Target: DUF4393 domain-containing protein from Clostridium

Target sequence: MCNGIDQLAGAVGKFLEVVPDLYDDTLKPAAKESGKALSRIPRIINAALAPLDIWILNKEYNIEETKKLLAKKLENVEPEKIVPPEPYVAVPALQAISYSMNSEELRNMYANLLANSMNSDLKDSVHPSFVEIIKQLSPFDATLLNLLSTNKDLSFPIIKIRYTLSESNSEGVDYKKHIVDPSLGITLDNTDKYAISIDNLIRLHLIEVSYEKRLVDTSKYANIETSNIVQIIKSSVKSPHYTYFKIMQGLLNISPLGNSFIENCVV

Starting nanobody, numbered sequentially along the chain: EVQLVESGGGLVQPGGSLRLSCVGSGRYFDNLLVGWYRQAPGQEPEFLARIYLTLLAQYADSVKGRFTISRDLAKSTVYLQMDYLKPEDTAVYYCNAENGRLGVNAWGQGTQVTVSS

Modelled complex:
């Protein structure tokens, strides 16, 4: 016998189908007339999650809290489009929601992921890796990625600061990496927090950063280069050997995986 | 569509406090960059503060240290706590919510704040 956790027998299709009679003609007309139509969404969510009961019966999942989050995320989805999620997405997401109690940012991402996996228009775009990616984000990482997602552009200016022997002699050290536009909320006091966050987003392949490439329109670096961050560092920080202050322009891109992640977990 | 409803304005004495609320509706409200602006009669609109999710806030220098923006994602509400109010803080206060990826730029109707003795 397996370790008490059996795979769904007869597989995904039969147990994961939404029973159509939960949205029958009698339910739909009554909900419309009563003015409390939205109270039917919890029942539809219950039916869509019912095929997963065998996976969750022996666990202390936050099922009722999860249903509340789903009701909010699915409130504008046509009831007939709310379908059972695939177990390979839904089970890990349910577990993760149960463990993310102290972060609204992370819990919101898991809820978006689960809700999108239950929307017949969107479920095919949900990649299996997204739950594991969210597990490796801090709340601040999630916030930064969300802020990047508010722009139409997928490419952003970024710099690092080096100190070298001279303008022409590139021997030196990196002093600060991953300085972004101040419109993204970076200040002198939080530069290290941004650098750590950006490194984690790179590791997860949600973004890509290169200091061998830059934006064609170099005027987009002006806000960074004239910022208090850069100006104070230039005027007040000294290296004992490497005295030449040098800015290295770079390029931050949201990767194709990162854009898909934003569409499924952030928005 | 995103709709915003401000509340919490009123008359207050100098040195007093008020908390403004901006309640949002719509599927994507939690993904919007939400901010507060104010406009006094005959003046240009002034940016005050903005917040994304609950952790990243920015303030105008004119209100830094006196105003605090915060957000409750569960209630779809953004707050502006205004302390040590001065007569020059008298204005109509507006909530704005935007997201360039989603093509959203929404404004509330405004709430009046009057600071006078």
């Amino acid at each position: 016998m397996c370790n008490g956790i059996d795979q769904l027998a007869g597989a995904v299709g039969k147990f994961l189908e939404v029973v159509p009679d939960l949205y029958d003609d009698t339910l739909k007309p009554a909900a419309k007339e009563s003015g409390k139509a939205l109270s039917r969404i919890p029942r539809i969510i219950n039916a869509a999650l019912a095929p997963l009961d065998i996976w969750i019966l022996n666990k202390e999942y936050n099922i009722e809290e999860t249903k509340k989050l789903l009701a909010k995320k699915l409130e504008n989805v046509e009831p007939e489009k709310i379908v059972p999620p695939e177990p390979y997405v839904a089970v890990p997401a349910l577990q993760a929601i149960s463990y993310s109690m102290n972060s609204e940012e992370l819990r919101n991402m898991y809820a978006n992921l689960l809700a999108n996996s239950m929307n017949s228009d969107l479920k095919d775009s949900v990649h299996p890796s997204f739950v594991e990616i969210i597990k490796q984000l801090s709340p601040f990482d999630a916030t930064l990625l969300n802020l990047l997602s508010t722009n139409k552009d997928l490419s952003f200016p970024i710099i690092k600061i080096r100190y070298t022997l001279s303008e022409s002699n590139s021997e030196g050290v990196d002093y600060k990496k991953h300085i972004v536009d101040p419109s993204l909320g970076i200040t002198l006091d939080n530069t290290d927090k941004y650098a750590i966050s950006i490194d984690n987003l790179i590791r997860l392949h949600l973004i890509e950063v290169s200091y061998e490439k830059r934006l064609v329109d170099t005027s987009k670096y002006a806000n960074i280069e004239t910022s208090n961050i850069v100006q104070i560092i230039k005027s007040s920080v000294k290296s004992p050997h490497y005295t030449y202050f040098k800015i290295m322009q770079g390029l931050l891109n949201i990767s194709p995986l990162g854009n898909s992640f934003i569409e499924n977990c952030v928005v | 569509e995103v709709q915003l409803v401000e509340s919490g304005g009123g008359l207050v004495q100098p040195g007093g406090s008020l908390r403004l609320s901006c309640v949002g509706s719509g599927r994507y409200f939690d993904n919007l960059l939400v901010g507060w602006y104010r406009q006094a009669p005959g003046q240009e609109p002034e940016f005050l503060a903005r917040i994304y999710l609950t952790l990243l806030a920015q303030y105008a220098d004119s209100v830094k240290g006196r105003f605090t923006i915060s957000r409750d994602l569960a209630k779809s509400t953004v707050y502006l706590q205004m302390d040590y109010l001065k007569p020059e803080d008298t204005a109509v206060y507006y909530c704005n919510a935007e997201n360039g990826r989603l093509g959203v730029n929404a404004w509330g109707q405004g709430t009046q704040v009057t600071v006078s003795s």

All structures and binding effects described here are computed predictions, and none has been measured.

## Position 50

What does Arg50→Asn do in the nanobody's CDR2?

Prediction: Affinity falls sharply. Arg50 only grazes the target's Ser183, yet with Asn the nanobody cannot be placed reliably. So light a contact does not explain the loss. The starting design remains the template, the best design so far.

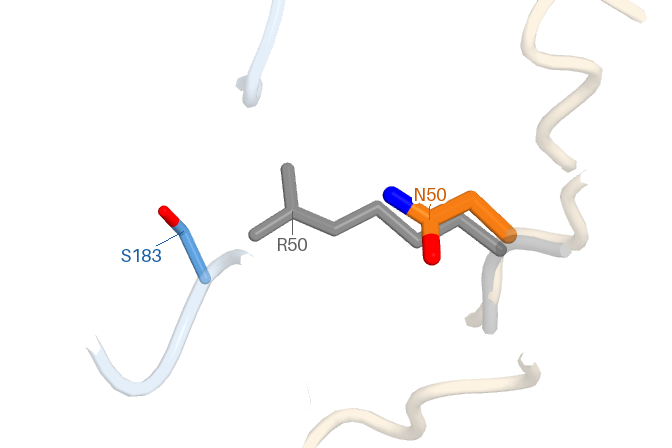
Arg50→Asn near target Ser183, with the old side chain gray, the new one orange and target residues blue. The close-ups each come from a single predicted structure, whose polar contacts are dashed; a bond that most other predictions lack is treated as absent in the text.

## Positions 52 and 56

How does CDR2 respond to Tyr52→His with Leu56→Gln?

Prediction: Affinity falls, and the pair is dropped. Tyr52 hydrogen-bonds to the target's Asn146 and rests against Leu147 and Thr150, while Leu56 covers target Thr143 and Leu147. The variant's binding position is uncertain, and neither substitution can be singled out.

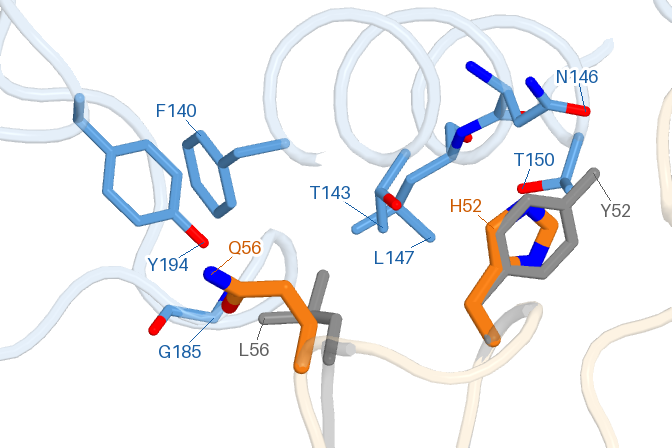
Tyr52→His and Leu56→Gln, overlaid on the earlier pose, near target Thr143, Asn146, Leu147 and Thr150.

## Positions 30 and 55

What follows from Asp30→Val in CDR1 plus Leu55→Ile in CDR2?

Prediction: Affinity rises, making this the new template. Val30 trades a salt bridge with target Lys72 for packing on target Asn108. Ile55 keeps leucine's contacts with target Glu105 and Pro139 but meets Phe140 instead of Thr143, a suitable neighbor for a nonpolar side chain. The nanobody's Arg27 also engages target Lys73 and Glu75, although Tyr52 and Leu56 lose some contact. The gain belongs to the pair.

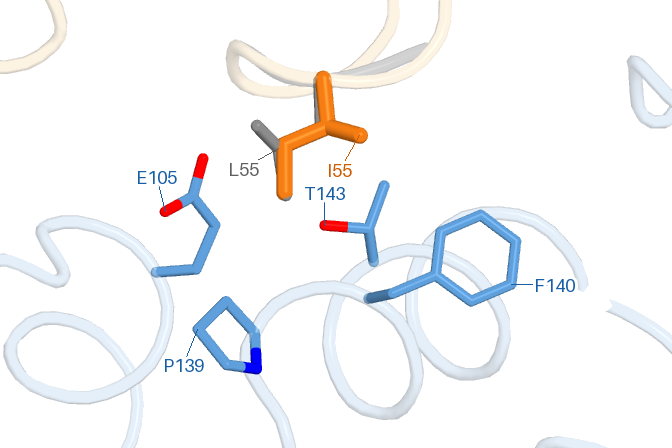
Leu55→Ile beside target Glu105, Pro139, Phe140 and Thr143.

## Position 26

What happens with Gly26→Glu in CDR1?

Prediction: The variant has lower affinity and is set aside. Gly26 brushes the target's Lys72 and Glu75, whereas glutamate finds no lasting partner. Neighboring Arg27 loses hydrogen bonds to target Lys73 and Glu75, and Tyr28 leaves target Val267. Repulsion from Glu75 or the loss of glycine's flexibility may shift the loop.

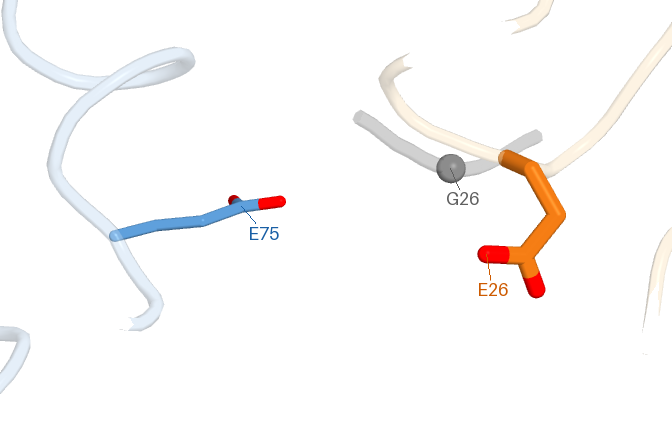
Gly26→Glu near target Glu75.

## Position 56

What is the effect of Leu56→Glu in CDR2?

Prediction: A steep fall in affinity leaves the template unchanged. Leu56 lies against the target's Phe140 and Thr143, while glutamate sits against Thr143 and Leu147, which offer no positive charge. The nanobody's Ile55 comes away from target Pro139 and Phe140, and Thr54 loses its backbone hydrogen bond to target Glu105. A charge on this largely nonpolar patch probably unseats the loop.

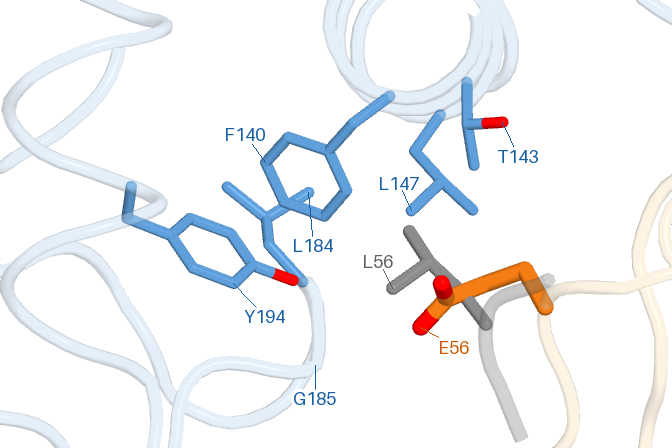
Leu56→Glu among target Phe140, Thr143 and Leu147.

## Positions 100 and 101

How does CDR3 fare with Gly100→Ser and Arg101→His?

Prediction: Affinity falls a long way, so neither is kept. Both original residues form backbone-to-backbone hydrogen bonds with the target's Thr150. Arg101 also hydrogen-bonds to target Ser149 and Asn259 and forms a salt bridge with Glu263. No dependable pose emerges for the variant. Histidine, shorter and mostly uncharged, may be unable to replace arginine, but serine's share is unknown.

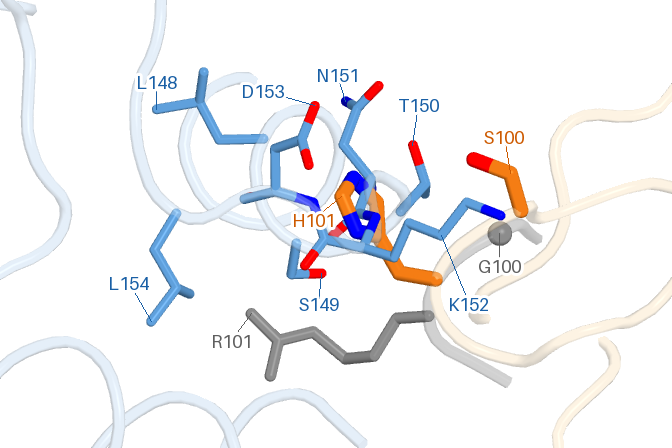
Gly100→Ser and Arg101→His, overlaid on the earlier pose, near target Ser149, Thr150, Asn151 and Lys152.

## Positions 56 and 100

What about Leu56→Phe in CDR2 together with Gly100→Pro in CDR3?

Prediction: Affinity falls heavily, and the template stands. Phe56 swaps the target's Phe140 and Thr143 for Leu147, Leu184 and Gly185, while the nanobody's Thr54 and Ile55 lose contacts with target Glu105. Pro100 touches target Lys152 but loses the backbone bond to Thr150. Proline restricts the backbone and has no amide hydrogen to donate, so it could be responsible, as could the bulky ring at 56.

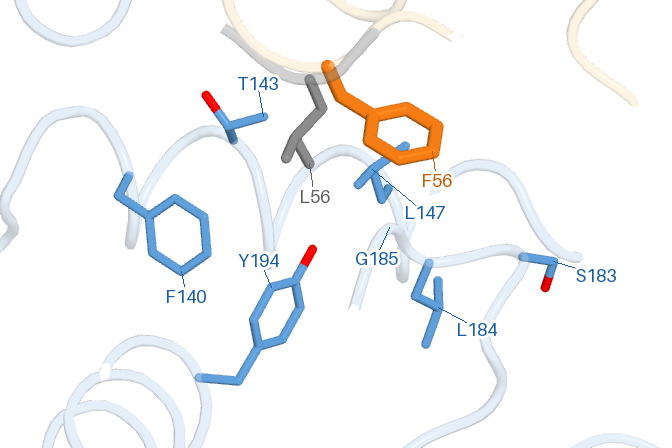
Leu56→Phe with target Phe140, Thr143, Leu147, Leu184 and Gly185.

## Position 26 again

What does Gly26→Asp do in CDR1?

Prediction: Affinity falls, and glycine stays. Like glutamate, aspartate loses glycine's light touch on target Lys72 and Glu75 and holds no contact of its own. Arg27 again loses contacts with target Lys73 and Glu75. Both acids seem to disturb this neighbor, though charge and backbone flexibility cannot be told apart as causes.

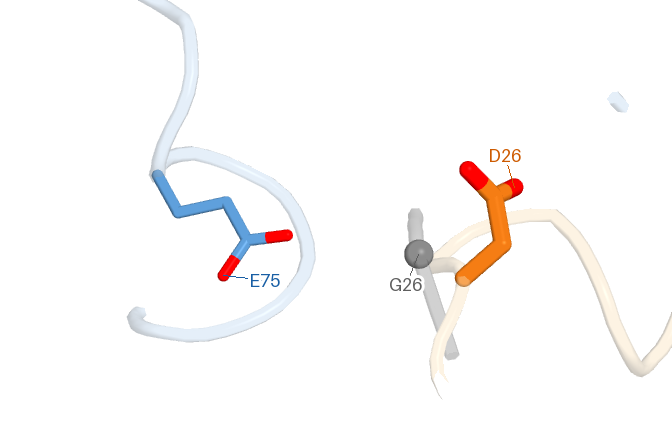
Gly26→Asp near target Glu75.

## Position 100

How does Gly100→Lys affect CDR3?

Prediction: Affinity rises, and Lys100 joins the template. The backbone hydrogen bond to the target's Thr150 survives, and lysine adds no steady contact, so the contacts leave the gain unexplained. The position evidently has room for a long side chain.

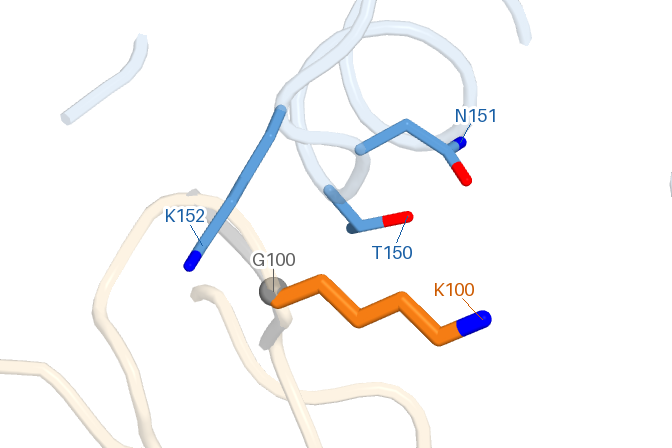
Gly100→Lys near target Thr150, Asn151 and Lys152.

## Position 52

What comes of Tyr52→Asn in CDR2?

Prediction: Higher affinity makes this variant the template. Tyrosine spans the target's Asn146, Leu147 and Thr150. Asparagine still hydrogen-bonds to Asn146, and it also packs on target Thr143 and bonds to its backbone. In CDR1, Asn31 gains a hydrogen bond to target Asn146 and Leu33 reaches target Leu147. Removing the ring may let CDR1 settle closer to this helix.

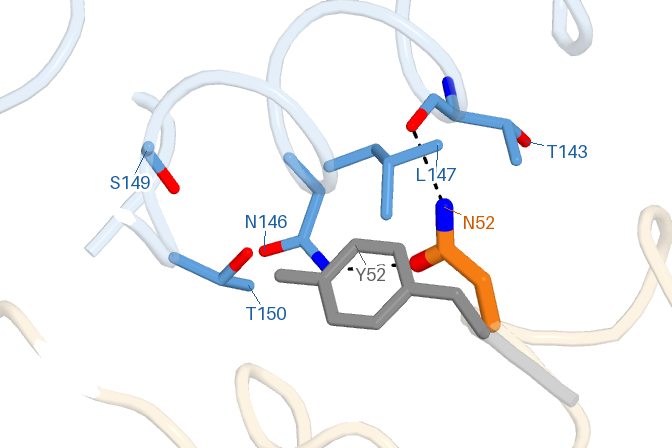
Tyr52→Asn beside target Thr143, Asn146, Leu147 and Thr150.

## Position 101

What is the result of Arg101→Tyr in CDR3?

Prediction: Affinity falls sharply, so arginine is retained. Here Arg101 packs against the target's Ser149 and Thr150 and hydrogen-bonds to Asn259 and the backbone from Ser149 to Asn151. Tyrosine leaves the complex without a trustworthy pose. As with histidine, a rigid ring seems a poor stand-in for a flexible, charged hydrogen-bond donor.

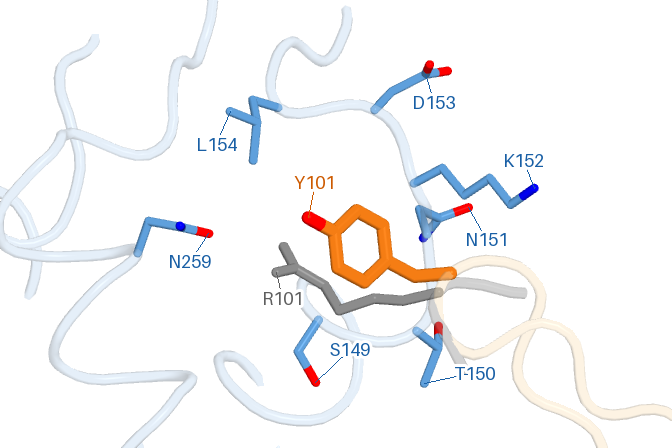
Arg101→Tyr, overlaid on the earlier pose, near target Ser149, Thr150, Asn151 and Asn259.

## Position 55

What happens when Ile55→Leu restores the starting residue in CDR2?

Prediction: The fall in affinity is large, and Ile55 stays. Isoleucine nestles against the target's Glu105, Pro139 and Phe140, but the leucine variant cannot be positioned with confidence. Branching close to the backbone may fit this patch better. Leucine did support a pose in the starting design, so its effect appears to depend on the other substitutions.

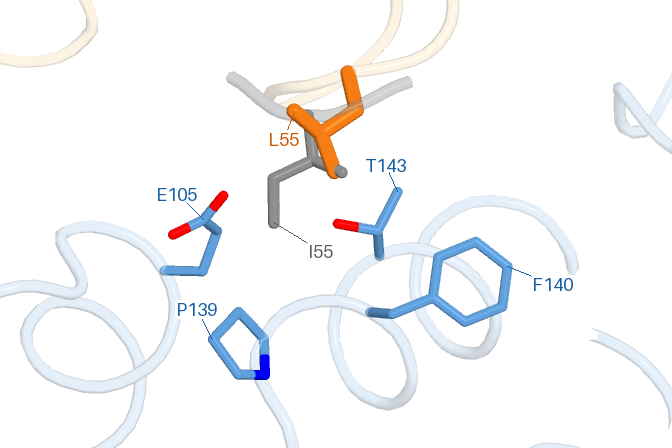
Ile55→Leu beside target Glu105, Pro139, Phe140 and Thr143.

## Position 52 again

How does Asn52→Thr fare in CDR2?

Prediction: Affinity rises, and Thr52 is carried forward. Threonine gives up asparagine's hydrogen bonds to the target's Thr143 and Asn146 and packs on Thr143 and Leu147. The nanobody's Gln58 also loses its bond to the backbone of target Pro182. A compact side chain with a methyl group may suit this spot more than those hydrogen bonds do.

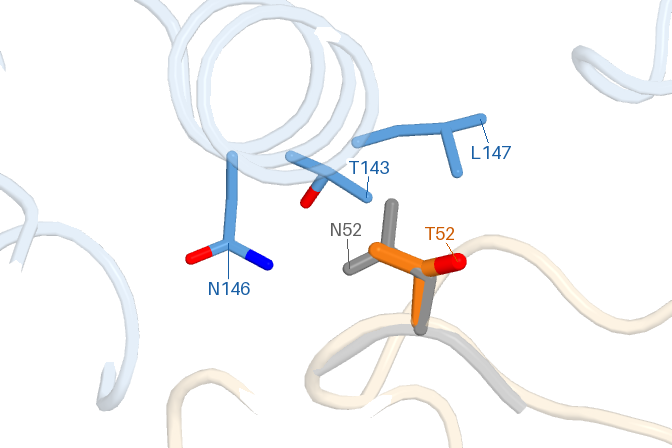
Asn52→Thr beside target Thr143, Asn146 and Leu147.

## Positions 27 and 28

What do Arg27→Ser and Tyr28→Leu do to CDR1?

Prediction: Together they lower affinity and are discarded. Despite the like charge of target Lys73, Arg27 hydrogen-bonds to that residue's backbone and to target Glu75 and Asn112. Serine merely skims Glu75. Leu28 loses tyrosine's packing on target Val267, while Val30 and Asn31 lose contacts with target Asn108 and Asn146, respectively. The loop seems to loosen, and either substitution could contribute.

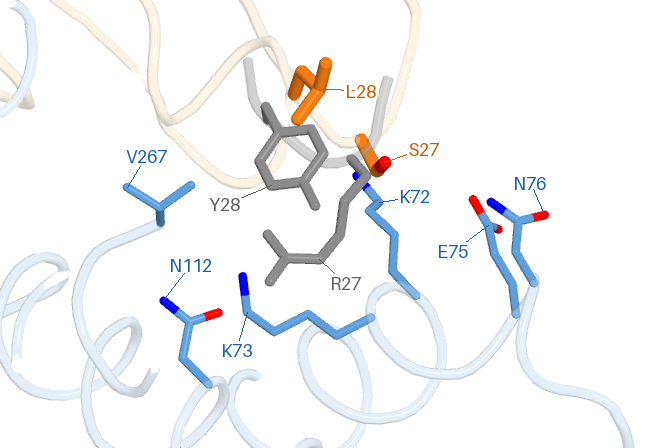
Arg27→Ser and Tyr28→Leu near target Lys73, Glu75, Asn112 and Val267.

## Position 99

What is the effect of Asn99→Ala in CDR3?

Prediction: Affinity falls steeply, and the template is kept. Asn99 rests on the target's Thr150, and with alanine no reliable pose is found. That contact alone hardly explains the loss. Asparagine might also shape the loop so that the nanobody's Lys100 and Arg101 can pair with Thr150.

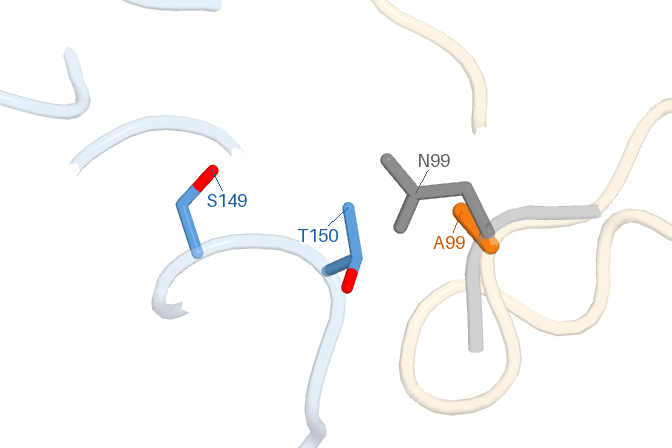
Asn99→Ala, overlaid on the earlier pose, near target Ser149 and Thr150.

## Position 33

What follows from Leu33→Ser in CDR1?

Prediction: Affinity falls far below the template's, so leucine remains. Leu33 covers the target's Leu147 and Thr150, while the serine variant has no well-defined placement. A small polar side chain probably cannot supply the nonpolar packing this surface favors.

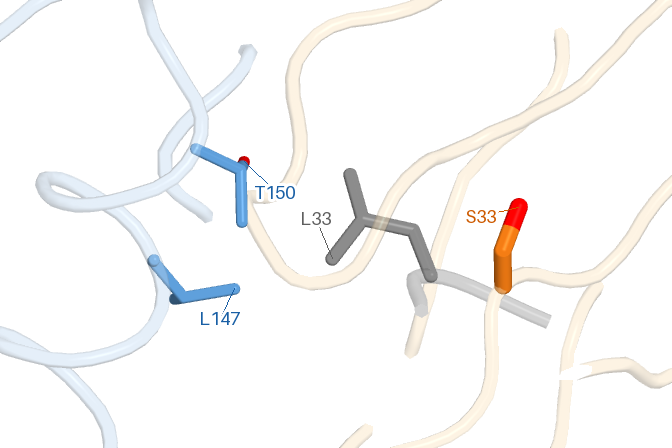
Leu33→Ser beside target Leu147 and Thr150.

## The resulting design

The best design carries Asp30→Val, Tyr52→Thr, Leu55→Ile and Gly100→Lys. Its predicted affinity is far above the starting nanobody's, and its interface is modelled with confidence.

Final sequence: EVQLVESGGGLVQPGGSLRLSCVGSGRYFVNLLVGWYRQAPGQEPEFLARITLTILAQYADSVKGRFTISRDLAKSTVYLQMDYLKPEDTAVYYCNAENKRLGVNAWGQGTQVTVSS

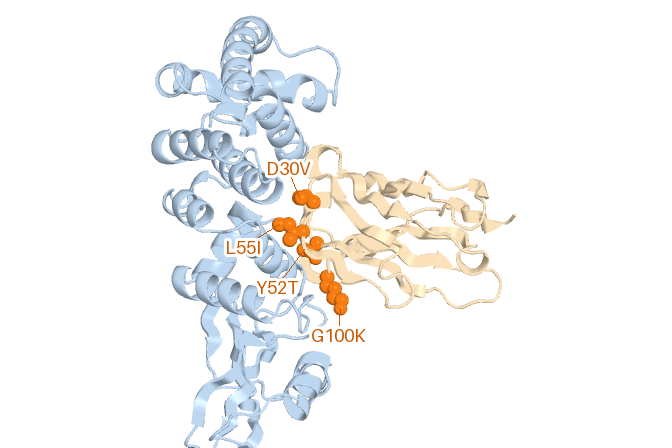
The final complex, with the target pale blue, the nanobody pale orange and side chains that differ from the start as orange spheres.

## What this target wants from a binder

Against the target helix bearing Thr143, Leu147 and Thr150, the predictions favor nonpolar packing from the nanobody's Leu33 and a compact residue at 52, with threonine ahead of asparagine and tyrosine. Beside target Glu105, Pro139 and Phe140, they favor Ile55 and the retention of Leu56. Nanobody Leu53 and Thr54 also contact Glu105 but were never varied.

In CDR3, they favor Asn99, Lys100 and Arg101, preserving the backbone pairing with target Thr150 and arginine's reach to target Asn259. In CDR1, they favor Gly26, with Arg27 and Tyr28 kept as a pair and Val30 supported only alongside Ile55. Arg50 in CDR2 is also worth keeping despite its modest contact.

The predictions argue against acids at nanobody positions 26 and 56, serine at 33, asparagine at 50, a return to leucine at 55, alanine at 99 and tyrosine at 101. Histidine at 52 or 101, glutamine or phenylalanine at 56, and serine or proline at 100 are suspect, but each was tried only alongside another substitution.